Mutating a minibinder against a NusA-like factor

The starting design is a 68-residue minibinder that lays two helices against a mostly helical face of its target, the NusA-like transcription termination signal-binding factor from the DPANN group (possibly a single domain of it). All structures and outcomes here are computed, and none is measured.

Target sequence: MNVKYDANLIGQINFFEKITRTRVKECFTFKEKLTFMVNPEQLGRALGNNKMNLHKLEKVFNKSLRIIEYNDDMLQFIQNLIAPLRVVKISEENGVVTIVGPDTKTKGLMIGSKAKNLRETESIVQKYFPELQEIKVV

Starting design: QLSFEDFSDVRELRNDPTFRRFFRRFQRLMSSPSFRRLSAREQERVIRQFLRWQELYIRFFRERGFFQ

Predicted complex (target, then binder):
């Protein structure tokens, strides 16, 4: 049973919302970090000036965190998930998203070892955009 | 069903919308089939974990002036 995890997570969400004055849309593990997703246009408020809120939360939880922003546009949501990695172009056709990266190193970071980062990104995006079939990095 | 008043004898918590959402999330957890299937000992551990988060919340935010 995951009840203990749920109680601890509920406590962490409580601290997040109080410190940031935002609402947590969802909380999950992404790329091995505890990740809080906030609603559109709330990322800056959640991070705080000079990331003060993020640093405060990391001290309280004694671990690294990630804060990401939901978006109703699938392509923007994907870009939010892979930030700060720069994309040259992102497009969608028939459920297949293609990301054009600026160089081999950046593309490698998007994909990750054994495509782990790419598959995690696909999984999260598919939860909100079930029409997504695949993300390609070229 | 647990009420907010049963857990909050601290004035700062009664007037804190964030803490009220926290309590509602905990109520949903305690009403879940997953929680009800736990042994009494495991249920006690979950409740103690909630109480520790409540205690930490009060001390942390009182100390930093988030309450009046």

From the binder's second helix, Phe22 and Leu29 rest around target Ile10, while Arg21 and Arg25 form salt bridges with target Glu17. From its fourth helix, Trp53, Leu56, Tyr57, Phe60 and Phe61 gather around target Phe15. Each candidate mutates the running best, which at first is this design.

The first candidate is p.Tyr57Lys, replacing a ring that lies against target Asn14, Phe15 and Lys18. The predicted verdict is a large loss. The variant cannot be placed on the target with confidence. Lysine probably fails to cover the surface the ring covers, and it would bring a positive charge near target Lys18.

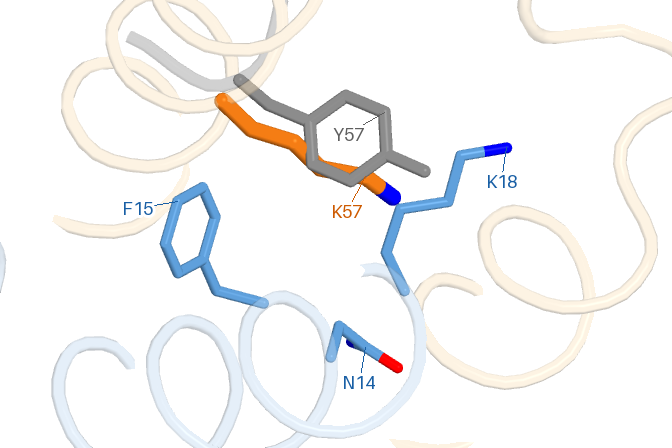
Close-up of p.Tyr57Lys, with the old side chain in gray, the new one in orange and target Asn14, Phe15 and Lys18 in blue. Dashes in these pictures mark polar contacts in a single prediction; the discussion ignores those that don't recur across predictions.

One turn along the fourth helix, p.Phe61Lys replaces a side chain touching target Phe15, Lys18 and Ile19. This variant is predicted to bind far less avidly than the running best. No reliable bound arrangement emerges. A plausible cause is the new charge, which would sit beside hydrophobic side chains and the like-charged target Lys18.

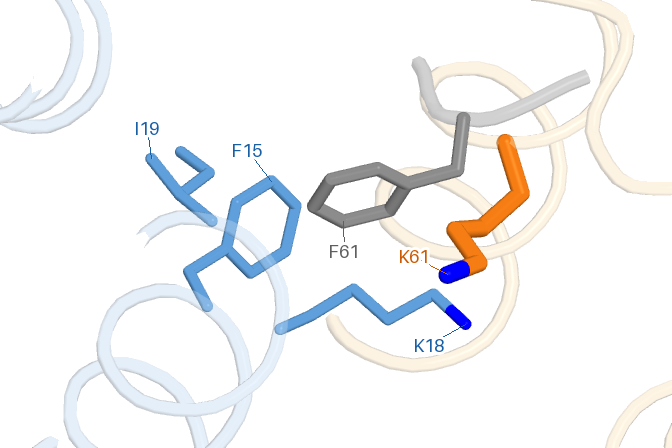
The p.Phe61Lys variant laid onto the earlier design's pose, with target Phe15, Lys18 and Ile19.

The mutation p.Leu38Phe enlarges a loop residue that rests on target Val3. Following it, the binder is expected to bind about as strongly as before, and the running best stands. Phe38 finds no lasting partner, and binder Val46 also loses touch with target Val3, which suggests that these peripheral contacts contribute little.

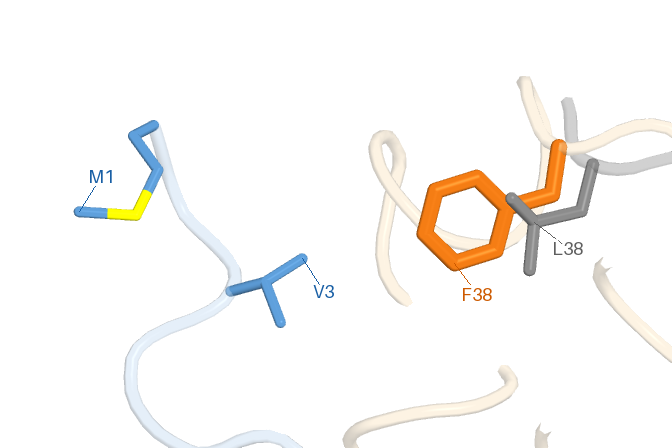
The site of p.Leu38Phe, with target Met1 and Val3.

With p.Tyr57His, a smaller ring replaces the tyrosine lying across target Asn14, Phe15 and Lys18. The modelled complex holds together far less tightly than that of the running best. His57 only grazes target Gly11, Asn14 and Phe15, and a new hydrogen bond from binder Arg25 to target Asn14 does not compensate. Histidine seems too small or too polar to stand in for tyrosine.

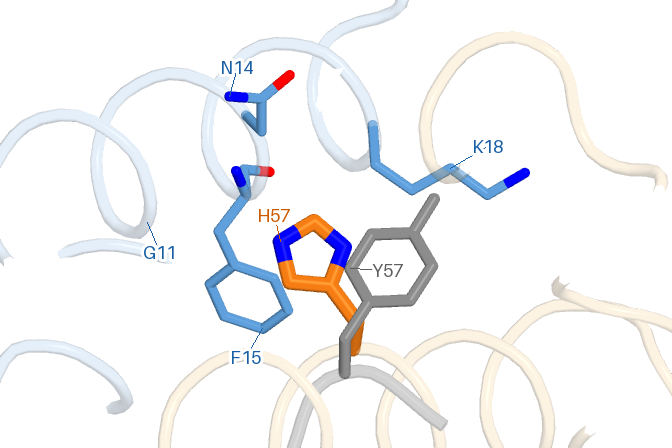
The site of p.Tyr57His, with target Gly11, Asn14, Phe15 and Lys18.

The next candidate pairs p.Arg21Pro with p.Val46Trp. Binder Arg21 bridges to target Glu17 and lies against target Arg23, while Val46, in the fourth helix, touches target Val3. Should both be made, recognition of the target is predicted to deteriorate sharply. The binder's placement becomes uncertain. Proline cannot keep the salt bridge and may disrupt the helix, and tryptophan may be too bulky, but their effects cannot be separated.

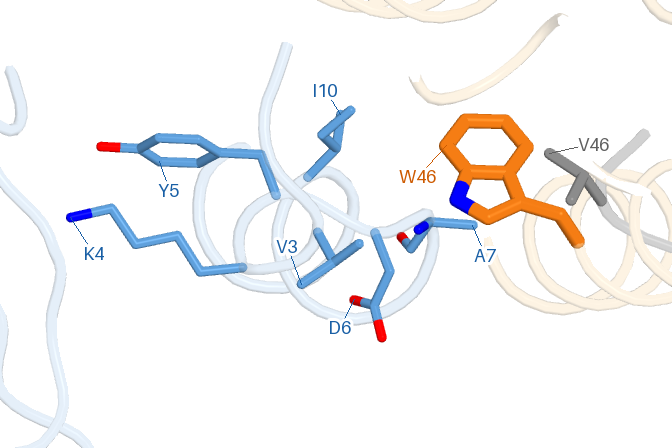
The site of p.Val46Trp, with target Val3 through Ala7 and Ile10.

Consider p.Gln49Trp with p.Phe67Glu, which replace a fourth-helix residue touching target Asn8 and a loop residue brushing target Lys18. Together they greatly worsen computed binding. There is no trustworthy pose from which to read new contacts. A rigid indole might crowd the target helix, though the glutamate could also be responsible.

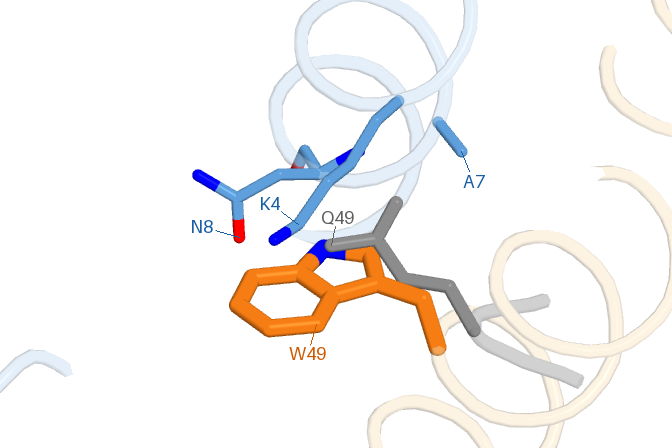
The site of p.Gln49Trp, with target Lys4, Ala7 and Asn8.

In the loop after the second helix, p.Ser32Arg replaces a serine that has no settled contact with the target. The predicted verdict is a gain. Arg32 forms a salt bridge with target Asp6, so the benefit likely comes from a long, positive side chain reaching a carboxylate that serine cannot. This candidate becomes the running best, and Arg32 is carried forward.

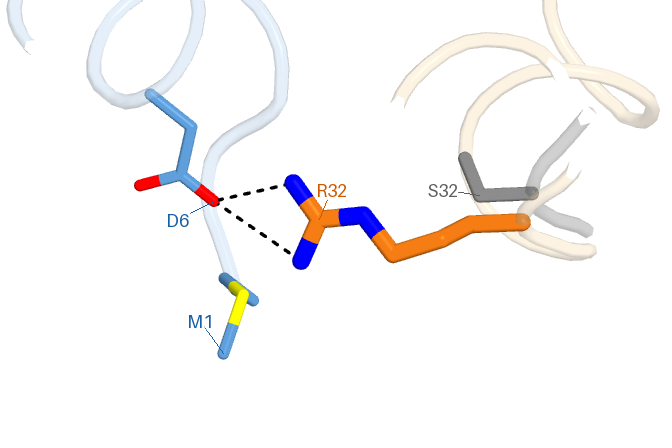
The site of p.Ser32Arg, with target Met1 and Asp6.

On that background, p.Phe60Ile changes a fourth-helix residue resting on target Phe15 and Val60. The variant is expected to bind far less avidly than the running best. Ile60 touches the same residues, and binder Phe66 gains a backbone hydrogen bond with target Lys18, so the contacts alone do not explain the loss. A flat ring may fit here better than a branched side chain.

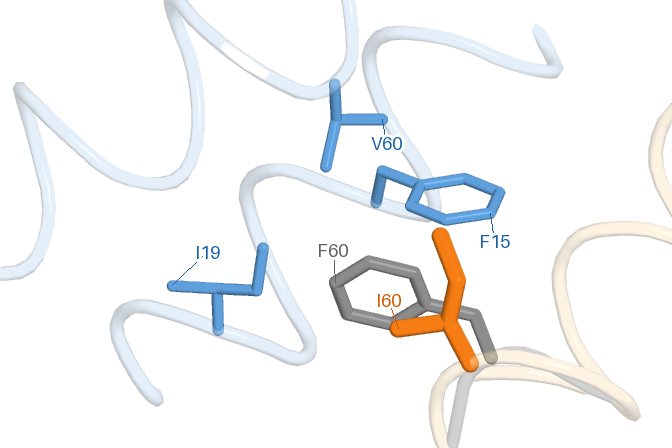
The site of p.Phe60Ile, with target Phe15, Ile19 and Val60.

Next, p.Gln49Arg replaces a glutamine that only skims target Asn8 in the running best. Following the mutation, predicted binding is about as strong as before, and glutamine stays. Arg49 lies along target Ala7 and Asn8 but forms no salt bridge, which may be why the added contact brings no clear benefit.

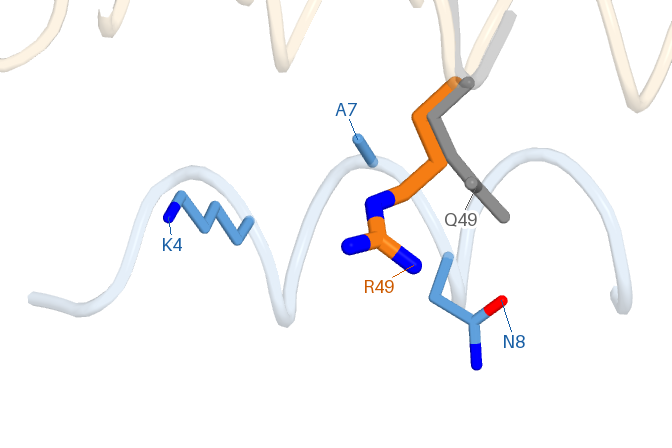
The site of p.Gln49Arg, with target Lys4, Ala7 and Asn8.

Two rings are replaced in p.Phe26Asn with p.Phe60Lys. Phe26, in the second helix, just reaches target Ile10, and Phe60 sits on target Phe15 and Val60. The complex is predicted to be much less tight than that of the running best. It has no dependable arrangement. Lysine may suit the hydrophobic patch poorly, and asparagine may weaken the binder's own packing, but neither is tried alone.

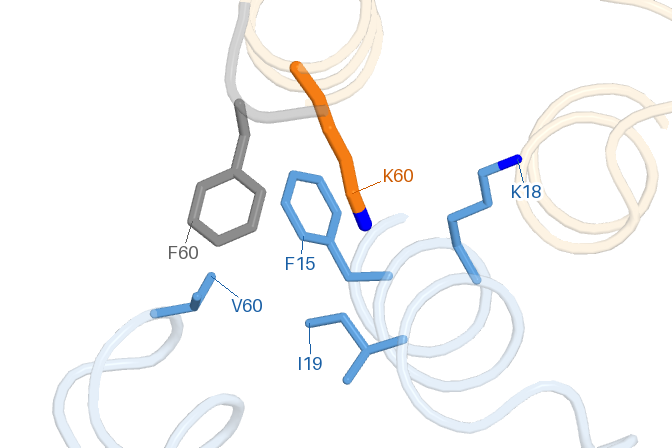
The site of p.Phe60Lys, with the variant laid onto the earlier design's pose beside target Phe15, Lys18, Ile19 and Val60.

In the second helix, p.Phe22Leu shrinks the side chain covering target Ile10, Gly11 and Asn14. Should it be made, recognition is expected to deteriorate severely. Leu22 still meets target Ile10 and Asn14, adding a backbone hydrogen bond with the latter, and binder Leu29 picks up target Asp6. Contact with target Gly11 is lost, however. Glycine leaves a hollow on a helix surface, which phenylalanine probably fills better.

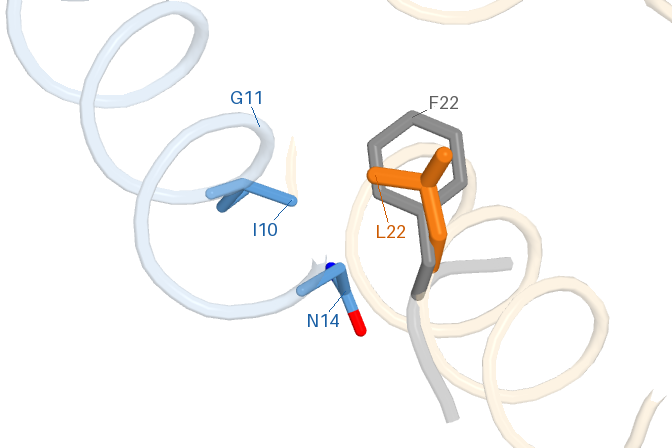
The site of p.Phe22Leu, with target Ile10, Gly11 and Asn14.

Consider p.Arg21Lys with p.Arg25Gln. Both arginines pair with target Glu17 near target Arg23, and Arg25 also leans on target Ile10. The combination greatly worsens modelled binding. Lys21 keeps its salt bridge, while Gln25 stays on Ile10 and trades its bridge for a hydrogen bond to target Asn14. Packing shifts elsewhere too, with binder Leu29 leaving target Ile10 and binder Tyr57 leaving Asn14. Weaker charge pairing is a plausible cause, though neither mutation can be singled out.

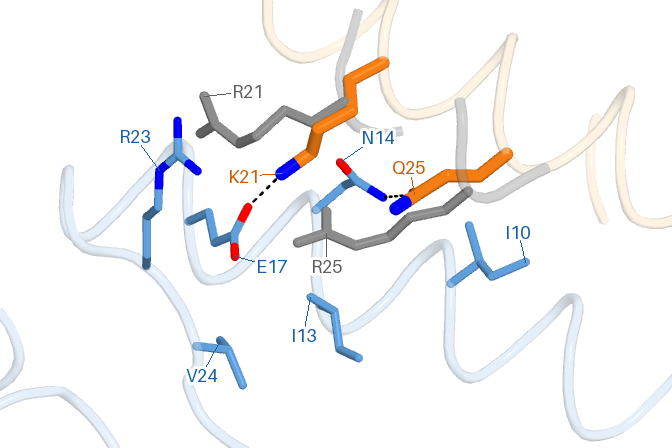
The sites of p.Arg21Lys and p.Arg25Gln, with target residues including Ile10, Asn14, Glu17 and Arg23.

The mutation p.Phe61His puts a polar ring in place of the one touching target Phe15, Lys18 and Ile19. The computed verdict is neutral, and phenylalanine stays. His61 makes no stable contact, but binder Phe66 moves from target Lys18 to target Ile19 and Val60, with a backbone hydrogen bond to target Lys56. That shift may compensate, and it suggests that the earlier lysine at this position costs more than just the ring's contacts.

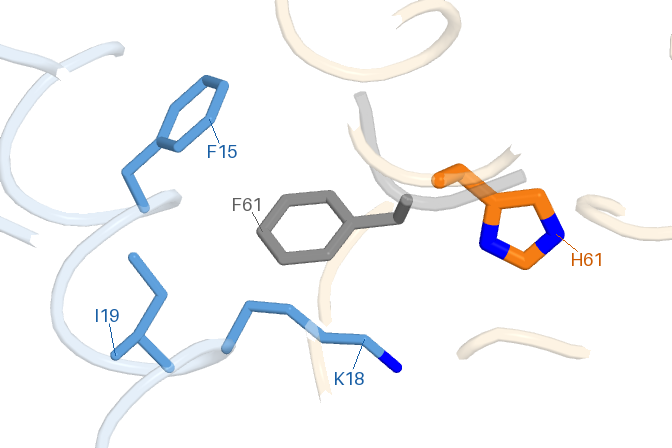
The site of p.Phe61His, with target Phe15, Lys18 and Ile19.

Another candidate combines p.Arg25Leu with p.Leu56Phe. Arg25 contacts target Ile10 and Glu17, and Leu56 touches target Phe15. The variant is predicted to bind less avidly than the running best. Phe56 keeps Phe15 and adds target Val60, but Leu25 hardly reaches Ile10 and cannot pair with Glu17. The bridge from binder Arg32 to target Asp6 also disappears, as does some packing on target Val3 and Ala7. These losses probably outweigh the added contact, with each mutation's share unknown.

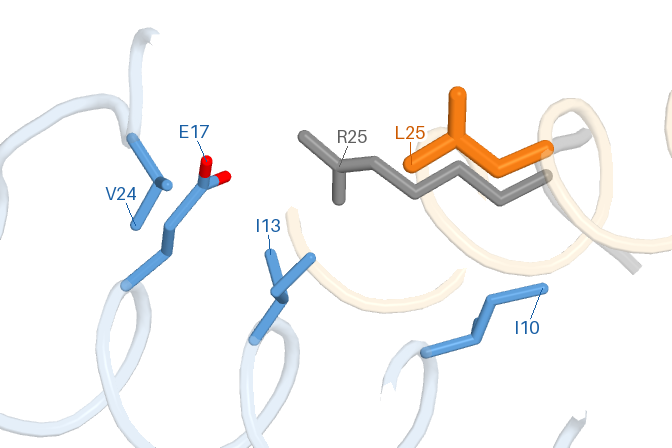
The site of p.Arg25Leu, with target Ile10, Ile13, Glu17 and Val24.

Toward the binder's C terminus, p.Phe60Tyr comes with p.Phe66Met. Phe60 lies on target Phe15 and Val60, and the loop residue Phe66 lies on target Lys18. Following both, the binder is predicted to bind more strongly. Tyr60 keeps the same partners, while Met66 has a backbone hydrogen bond with Lys18 in place of the packing. Preserving the ring while letting the loop settle differently may help, though neither mutation can take the credit alone. Both join Arg32 in the running best.

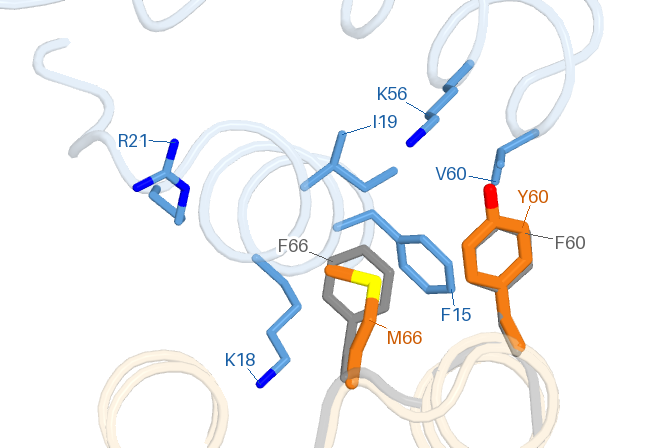
The sites of p.Phe60Tyr and p.Phe66Met, with target residues including Phe15, Lys18, Ile19 and Val60.

In the same loop, p.Phe67Leu replaces a ring in glancing contact with target Lys18. The modelled complex is about as tight as that of the running best, and the mutation is not kept. Leu67 has no consistent partner, while binder Met66 now rests against Lys18. The ring at position 67 appears dispensable.

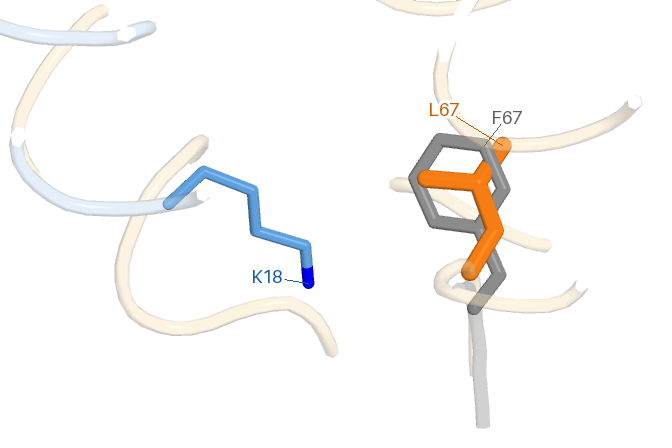
The site of p.Phe67Leu, with target Lys18.

Consider p.Leu2Val, at an N-terminal loop residue that does not steadily engage the target. It tends to leave predicted binding alone, and leucine stays. Val2 likewise finds no partner, as seems reasonable for a conservative change away from the interface.

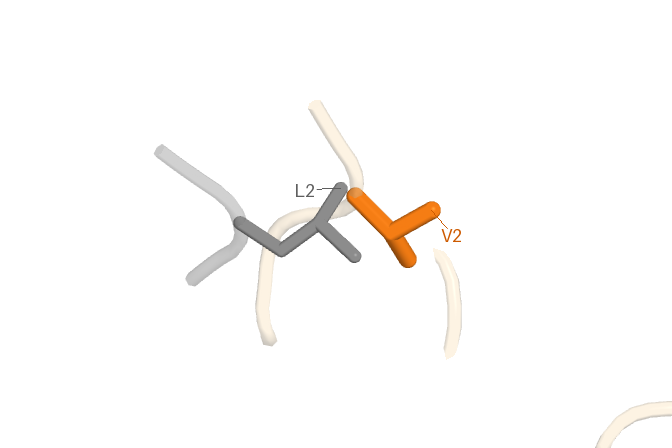
The site of p.Leu2Val, with no target residue close enough to be drawn.

The overall best design carries p.Ser32Arg, p.Phe60Tyr and p.Phe66Met. It is predicted to bind better than the starting design, and its interface is modelled with confidence.

Final design: QLSFEDFSDVRELRNDPTFRRFFRRFQRLMSRPSFRRLSAREQERVIRQFLRWQELYIRYFRERGMFQ

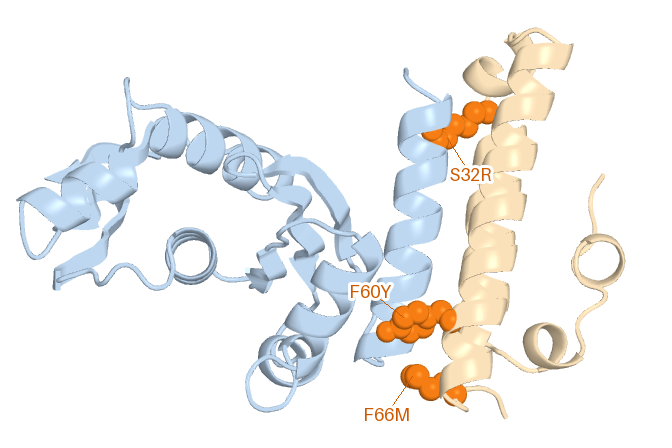
The whole final complex, with the target in pale blue, the binder in pale orange and the side chains that differ from the start as orange spheres.

Against this target, the predictions favor large aromatic side chains along the helix that runs through target Ile10, Gly11, Asn14 and Phe15. The binder fares best with phenylalanine at 22, tyrosine at 57 and phenylalanine or tyrosine at 60. Binder Trp53 lies on the same helix and hydrogen-bonds to target Asn8, although no candidate tests it.

Around that core, the predictions favor positive side chains that reach the target's carboxylates: binder Arg32 for target Asp6 and, on the evidence of paired mutations only, binder Arg21 and Arg25 for target Glu17. Methionine at binder position 66 is favored in company with Tyr60. Binder positions 2, 38, 49, 61 and 67 each accept a substitution without clear gain or loss.

The predictions argue against trimming the core rings, even to leucine at 22, histidine at 57 or isoleucine at 60. They also argue against combinations that give up the arginine bridges to target Glu17, and against placing lysine on the patch around target Phe15 and Lys18.